# Mutating a nanobody against molybdopterin converting factor subunit 1

The nanobody covered a largely hydrophobic set of strands on molybdopterin converting factor subunit 1 from Halobacillus, together with neighboring loops, an acidic helix and the C-terminal tail. All structures and binding effects described here were predicted, and none is an experimental finding.

Target sequence: MLNKILFFAELQEKIGKESVEIDVTGKTVKQVKELMDSEHGLVKVHDAMTAINEEFATSDMVIEKDDVVAFIPPVSGG

Starting nanobody: EVQLQASGGGLVQAGGSLRLSCAASRSVSSLLVVGWYRQAPGKQRELVASIFWNGGTYYPDSVKGRFAISRDNAENTVYLQMNSLKPEDTAVYYCNTTTRRFEIFWGQGTQVTVSS

A model of the two together, with the target as the first chain:
Amino acid sequence: MLNKILFFAELQEKIGKESVEIDVTGKTVKQVKELMDSEHGLVKVHDAMTAINEEFATSDMVIEKDDVVAFIPPVSGG
Amino acid sequence: EVQLQASGGGLVQAGGSLRLSCAASRSVSSLLVVGWYRQAPGKQRELVASIFWNGGTYYPDSVKGRFAISRDNAENTVYLQMNSLKPEDTAVYYCNTTTRRFEIFWGQGTQVTVSS
């Protein structure tokens, strides 16, 4: 089963896509960030705030079936 | 569900300005992010501006300093002010949104043509 991963701002520009679909069920947020870094060169994903579905998530949280994951980098204005 | 209507496109000479509007069917301040994208024929759609729930903005280098995104909560509208337009800015421009539930909705496009 594929999870949808959403990218915004500089992450979206770097990867060239709004989202990817990949099976990351059972991986932690940290492991997914490492995967995005190694497969897509998204070094700055490690600085991103992570949300799973409607809730912000910590690096230790585990992705479950059908979860949607969003990586939101720091943006100006704050 | 969020409905978006993009408008304001047209024909403009190089060096000119244009303002696009993206009207939303619900409060734009309740959305996680509103983005403006463009797609020229035969090319991939690319991000040109984003505005986030906290007012933060993002621009790729190709438009930084020329384009400005803003939000009018009273009119539930997000604007893209495009200045110093170049022929390579010619494209169909779309707005989209991602809700706080991470649902994505796209508006219809509006054509921008920049003549040399």
């Amino acid at each position: 089963m594929l999870n949808k991963i959403l990218f915004f701002a500089e992450l979206q520009e770097k990867i060239g896509k709004e989202s990817v679909e990949i099976d990351v069920t059972g991986k932690t947020v940290k492991q997914v960030k490492e995967l995005m870094d190694s497969e897509h060169g998204l070094v700055k994903v490690h600085d991103a705030m992570t949300a799973i579905n409607e809730e912000f998530a910590t690096s230790d949280m585990v992705i479950e079936k059908d979860d949607v994951v969003a990586f939101i980098p720091p943006v100006s204005g704050g | 569900e969020v409905q978006l209507q993009a408008s304001g496109g047209g024909l403009v000479q190089a060096g000119g300005s244009l303002r696009l509007s993206c009207a939303a069917s619900r409060s734009v301040s309740s959305l996680l992010v509103v983005g403006w994208y463009r797609q020229a024929p035969g090319k991939q759609r690319e991000l040109v501006a984003s505005i986030f729930w906290n007012g933060g903005t993002y621009y790729p280098d190709s438009v930084k300093g020329r384009f400005a995104i803003s939000r009018d909560n009273a009119e539930n509208t997000v604007y893209l002010q495009m200045n110093s337009l170049k022929p390579e800015d010619t494209a169909v421009y779309y707005c989209n949104t991602t809700t706080r539930r991470f649902e994505i909705f796209w508006g219809q496009g509006t054509q921008v043509t920049v003549s040399s």

Residues were numbered sequentially along each chain, without an antibody numbering scheme. Each variant was made from the current lead, initially the starting design, and compared with it.

## T98M

Binder T98, in CDR3, lay against the target's strand residue F8. T98M was predicted to weaken binding greatly and was discarded. The complex could not be modelled with confidence, perhaps because the longer methionine did not fit beside the ring.

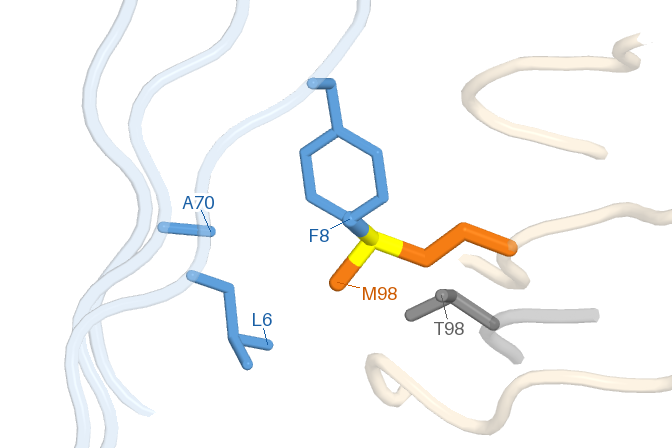
T98M near target L6, F8 and A70, with the old side chain gray, the new one orange and target residues blue. Here and below, any dashes link polar atoms that lie close in one sampled model; only those that persist from model to model count as bonds in the text.

## T57N and R100K

Binder T57, in CDR2, formed a backbone-to-backbone hydrogen bond with target S76, while R100, in CDR3, grazed target N53 and E54. In summary, the pair was predicted to be neutral and was not kept. N57 preserved the bond, which involved no side chain, and K100 remained a long, positive residue brushing target E54.

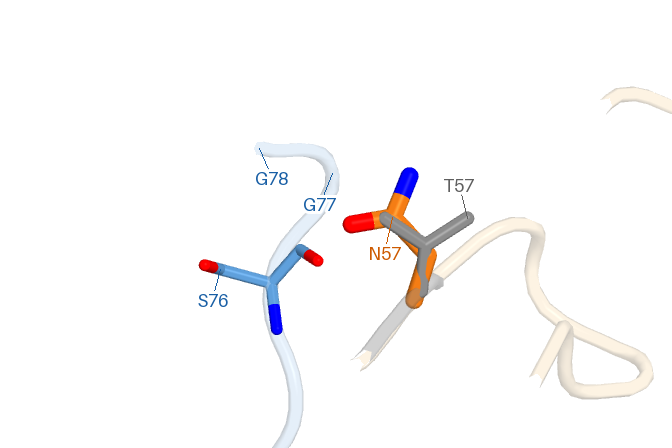
T57N beside target S76, G77 and G78.

## F52V and R101K

Binder F52, in CDR2, rested on target F8, A9, I72 and V75, and R101, in CDR3, formed a salt bridge with target E54. Computed binding was far weaker, so the lead stood. No reliable complex emerged. Valine may have left the hydrophobic patch uncovered, although lysine could also have contributed.

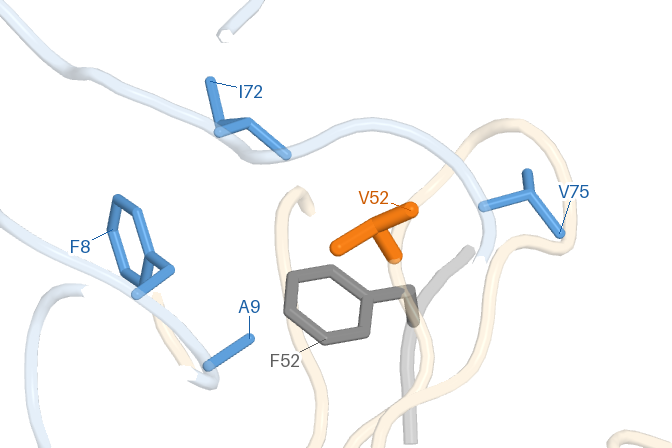
F52V with target F8, A9, I72 and V75.

## N54H and R100F

Binder N54, in CDR2, skimmed target V75 and G77, and R100 lightly contacted target N53 and E54. These mutations raised predicted affinity, and the variant became the current lead. H54 brushed target V75 and G78, while F100 stayed loosely beside N53 and E54. Such faint contacts explained neither the gain nor which mutation supplied it.

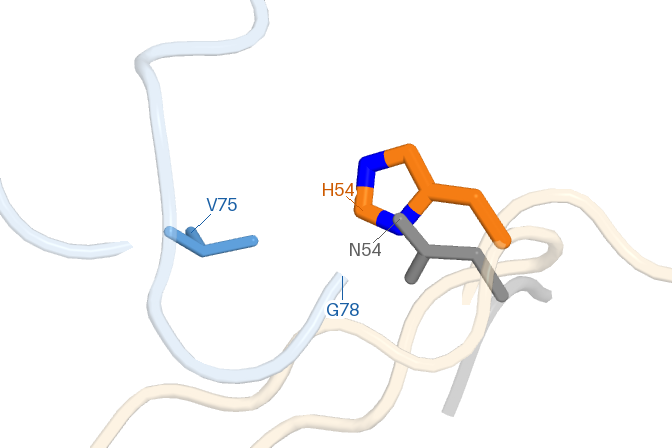
N54H beside target V75 and G78.

## F100V

Binder F100 made only glancing contact with target N53 and E54. F100V was predicted to weaken binding sharply and was dropped. Its placement on the target was uncertain. Since arginine, lysine and phenylalanine had all been accommodated, the short, β-branched valine may have disturbed the shape of CDR3.

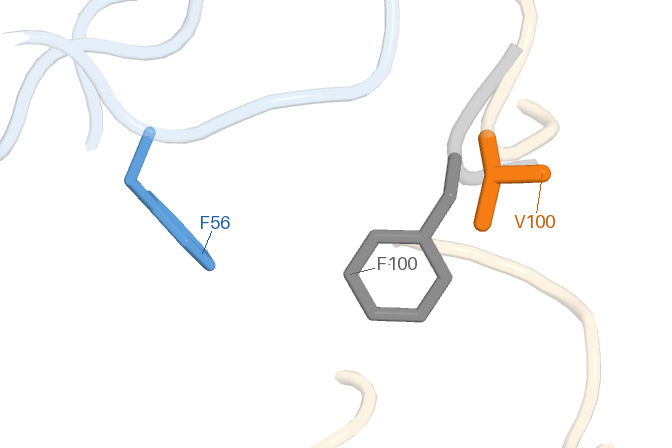
F100V near target F56.

## H54M and R101K

Binder H54 sat lightly against target V75 and G78, and R101 paired with target E54. The pair amounted to a predicted setback, leaving the lead unchanged. M54 only grazed target V75, and K101 touched E54 without a salt bridge. Arginine's broad guanidinium group probably engaged the carboxylate better, though the mutations were not tested separately.

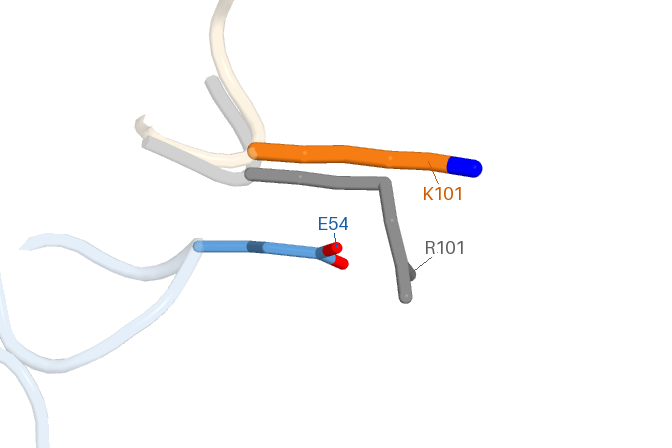
R101K beside target E54.

## G56H and R101Y

Binder G56, in CDR2, lay alongside the target's tail from V75 to G78, and R101 supplied the salt bridge to target E54. Binding was computed to be much weaker, and neither mutation was retained. Uncharged Y101 merely leaned on target E54. H56 and F52 met target P73, H54 replaced F52 against target V75, and T57 lost its bond to target S76. Both the lost charge pair and an apparently displaced tail could have mattered.

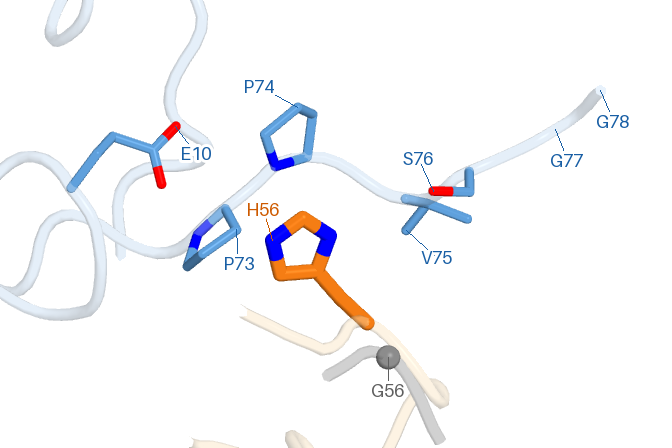
G56H with target E10 and the tail from P73 to G78.

## V33A

Binder V33, in CDR1, contacted target F8. V33A left predicted affinity about the same and was not carried forward. Alanine still reached the ring, suggesting that valine's extra methyl groups added little.

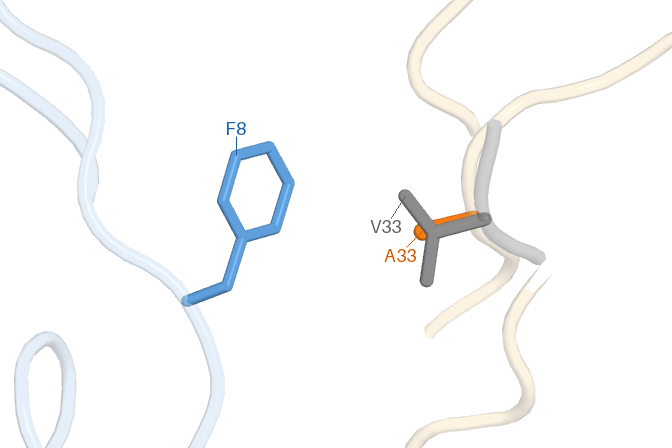
V33A beside target F8.

## V33Q and F52Y

Binder V33 and F52 both touched target F8, with F52 also covering A9, I72 and V75. V33Q with F52Y was predicted to strengthen binding, and this variant became the current lead. Q33 and Y52 stayed on target F8, Y52 still met V75, and binder I104 gained contact with target L6. Y52 also hydrogen-bonded to the backbone of target A9. Adding a hydroxyl while keeping the ring was a plausible benefit, but it could not be separated from the effect of glutamine.

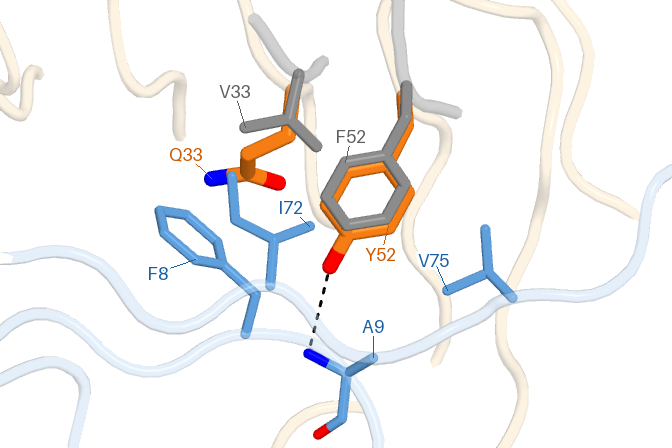
F52Y and V33Q with target F8, A9, I72 and V75.

## Y52I

Binder Y52 lay on target F8 and V75 and bonded to the A9 backbone. Y52I proved a major setback in the prediction and was discarded. Isoleucine contacted target I72 and P73 instead. Binder W53 and H54 settled against target F56 and V75, respectively, but the T57 bond to target S76 disappeared. Hydrophobicity without a flat ring seemed insufficient here.

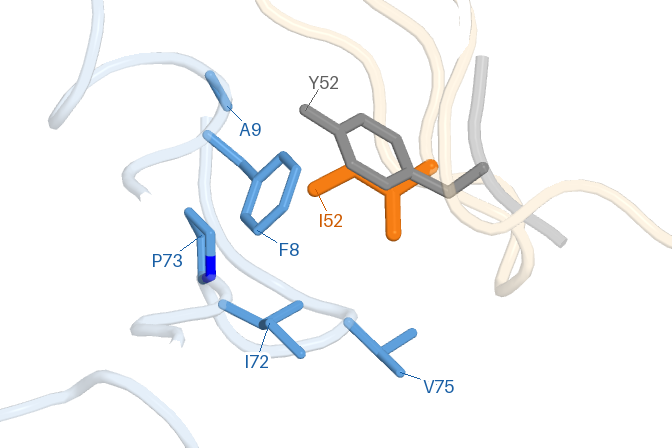
Y52I with target F8, A9, I72, P73 and V75.

## Y52S

Binder Y52 offered its ring to target F8 and V75 and a hydrogen bond to A9. For Y52S, computed binding was far weaker, and tyrosine stayed. No dependable binding arrangement was found. Serine retained a hydroxyl but presumably lacked the reach and surface of an aromatic residue.

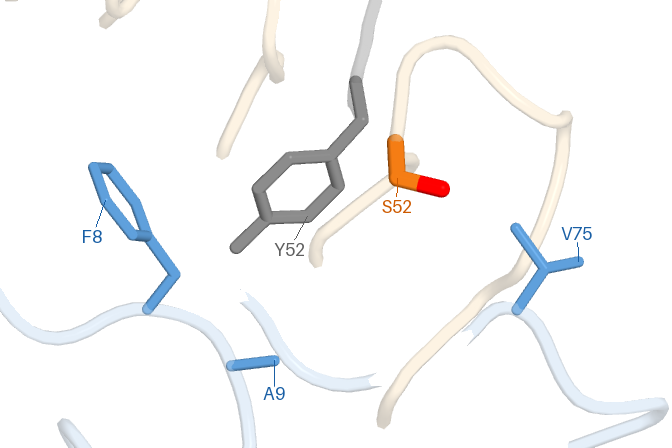
Y52S with target F8, A9 and V75.

## F102L

Binder F102, in CDR3, spread over target L6, A51, N53, V68 and A70. F102L raised predicted affinity substantially and gave the new lead. Leucine nestled against target A51, V68, V69 and A70. Binder W53 and F100 gained target F56, and Y52 gained I72, while binder W53 left I72 and L47 left A9. The smaller, flexible side chain probably fitted the strands better, letting neighboring loops settle.

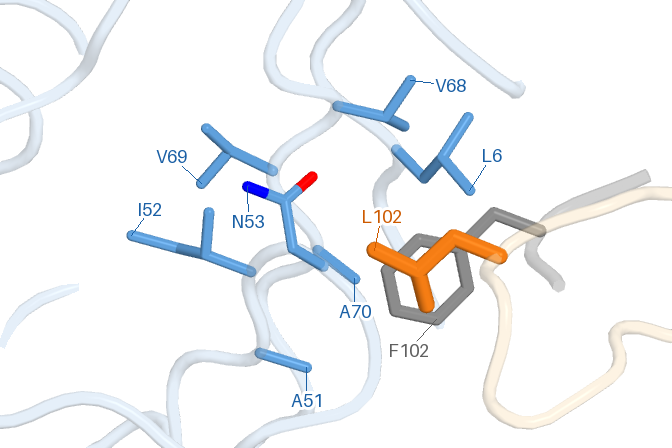
F102L with target L6, A51, N53, V68, V69 and A70.

## G56E and L102V

Binder G56 skirted the target's tail, and L102 occupied the patch formed by target A51, V68, V69 and A70. Together the mutations were predicted to weaken binding greatly, and both were dropped. V102 exchanged target V69 for L6, while E56 pressed on target V75 and the T57 bond to S76 was lost. New contacts from binder L32 to target F56 and I72, and a backbone bond from F100 to target E54, did not compensate. Crowding at the tail was a possible cause, leaving valine's own effect unresolved.

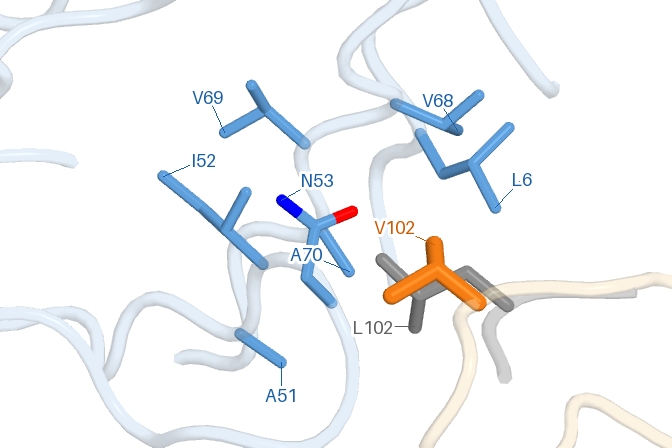
L102V with target L6, A51, V68, V69 and A70.

## W53G

Binder W53, in CDR2, covered target M49 and F56. The predicted result of W53G was a large setback, so tryptophan remained. Glycine made no persistent contact. Binder L32 picked up target I72, but Y52, F100 and L102 lost target I72, F56 and V69, respectively. The indole apparently both covered hydrophobic surface and steadied the surrounding interface.

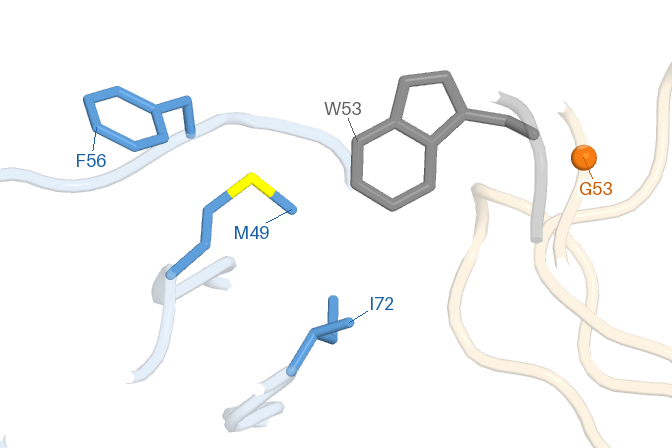
W53G with target M49, F56 and I72.

## H54A and G56Y

Binder H54 now rested on target G78, and G56 ran close to the same tail. Computed binding was much weaker, and the variant was set aside. A54 only brushed target V75, while Y56 lay against it. Binder L32 gained target I72, but P60 lost target E13, F100 lost F56, and T57 again lost its bond to S76. That bond had vanished with histidine, glutamate and tyrosine at position 56, suggesting little room for a side chain.

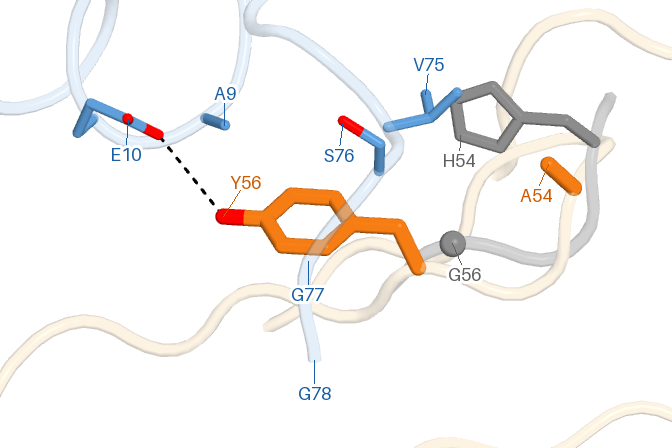
G56Y and H54A with target A9, E10 and the tail from V75 to G78.

## Y58F and L102W

Binder Y58, in CDR2, contacted target A9, E10 and E13 and hydrogen-bonded to E13, while L102 sat on target A51, V68, V69 and A70. The mutations lowered predicted affinity markedly and were not adopted. F58 kept the packing but lacked the hydroxyl for the bond. W102 spread to target L6, F8 and I72 and bonded to the N53 backbone. However, binder R45 lost its salt bridge to target E18, Y52 lost I72, and W53 lost F56. The bulky indole may have shifted the binder, though the missing hydroxyl could share responsibility.

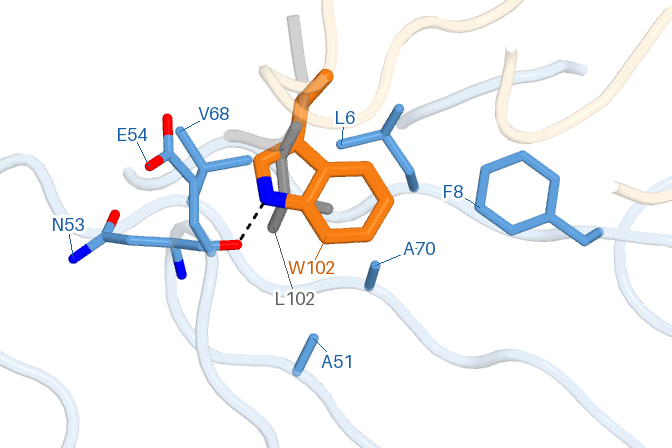
L102W with target L6, F8, A51, N53, E54, V68 and A70.

## G55S

Binder G55, in CDR2, lightly touched target G77 and G78. G55S was predicted to leave binding essentially unchanged, and the lead was retained. Serine grazed target G77, and binder F100 lost contact with target F56. This peripheral position seemed to tolerate a small side chain.

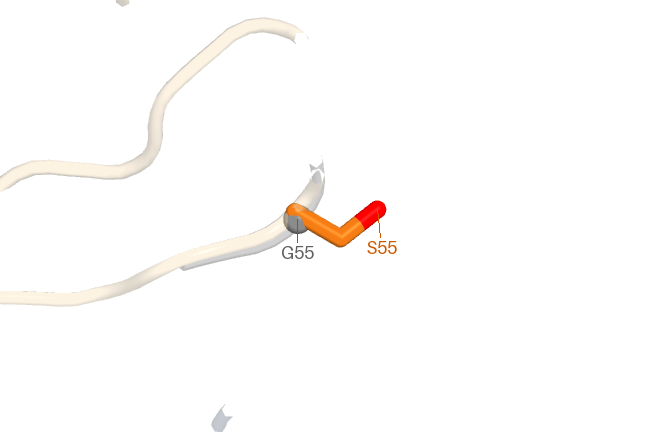
G55S, with no target residue near enough to be drawn.

## The final design and the target's preferences

The best design carried V33Q, F52Y, N54H, R100F and F102L. Its interface was modelled confidently, and its predicted binding was far better than that of the starting nanobody.

Final nanobody: EVQLQASGGGLVQAGGSLRLSCAASRSVSSLLQVGWYRQAPGKQRELVASIYWHGGTYYPDSVKGRFAISRDNAENTVYLQMNSLKPEDTAVYYCNTTTFRLEIFWGQGTQVTVSS

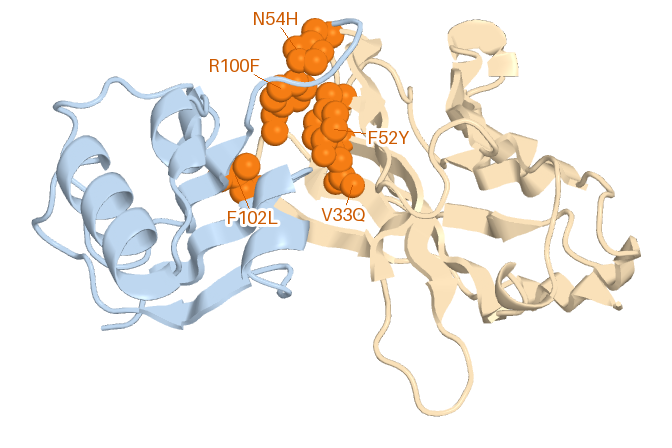
The final complex, with the target pale blue, the binder pale orange and side chains differing from the start as orange spheres.

The predictions favored hydrophobic side chains matched to the shape of each patch. Binder position 52 called for an aromatic ring over target F8, I72 and V75, with tyrosine adding a bond to the A9 backbone. Tryptophan at 53 covered target M49 and F56, leucine at 102 suited the strands around target A51 and A70, and compact T98 fitted beside target F8. H54 and F100 helped as a pair, whereas position 33 accepted varied side chains.

Around this core, the favored designs kept binder R101 paired with target E54, R45 with E18, and Y58 with E13. They also kept G56 and the backbone bond from T57 to target S76, although the evidence for G56, Y58 and R101 came only from paired mutations. The predictions argued against removing the rings at 52 or 53, placing methionine at 98 or valine at 100, and, less certainly, adding bulk at 56 or 102.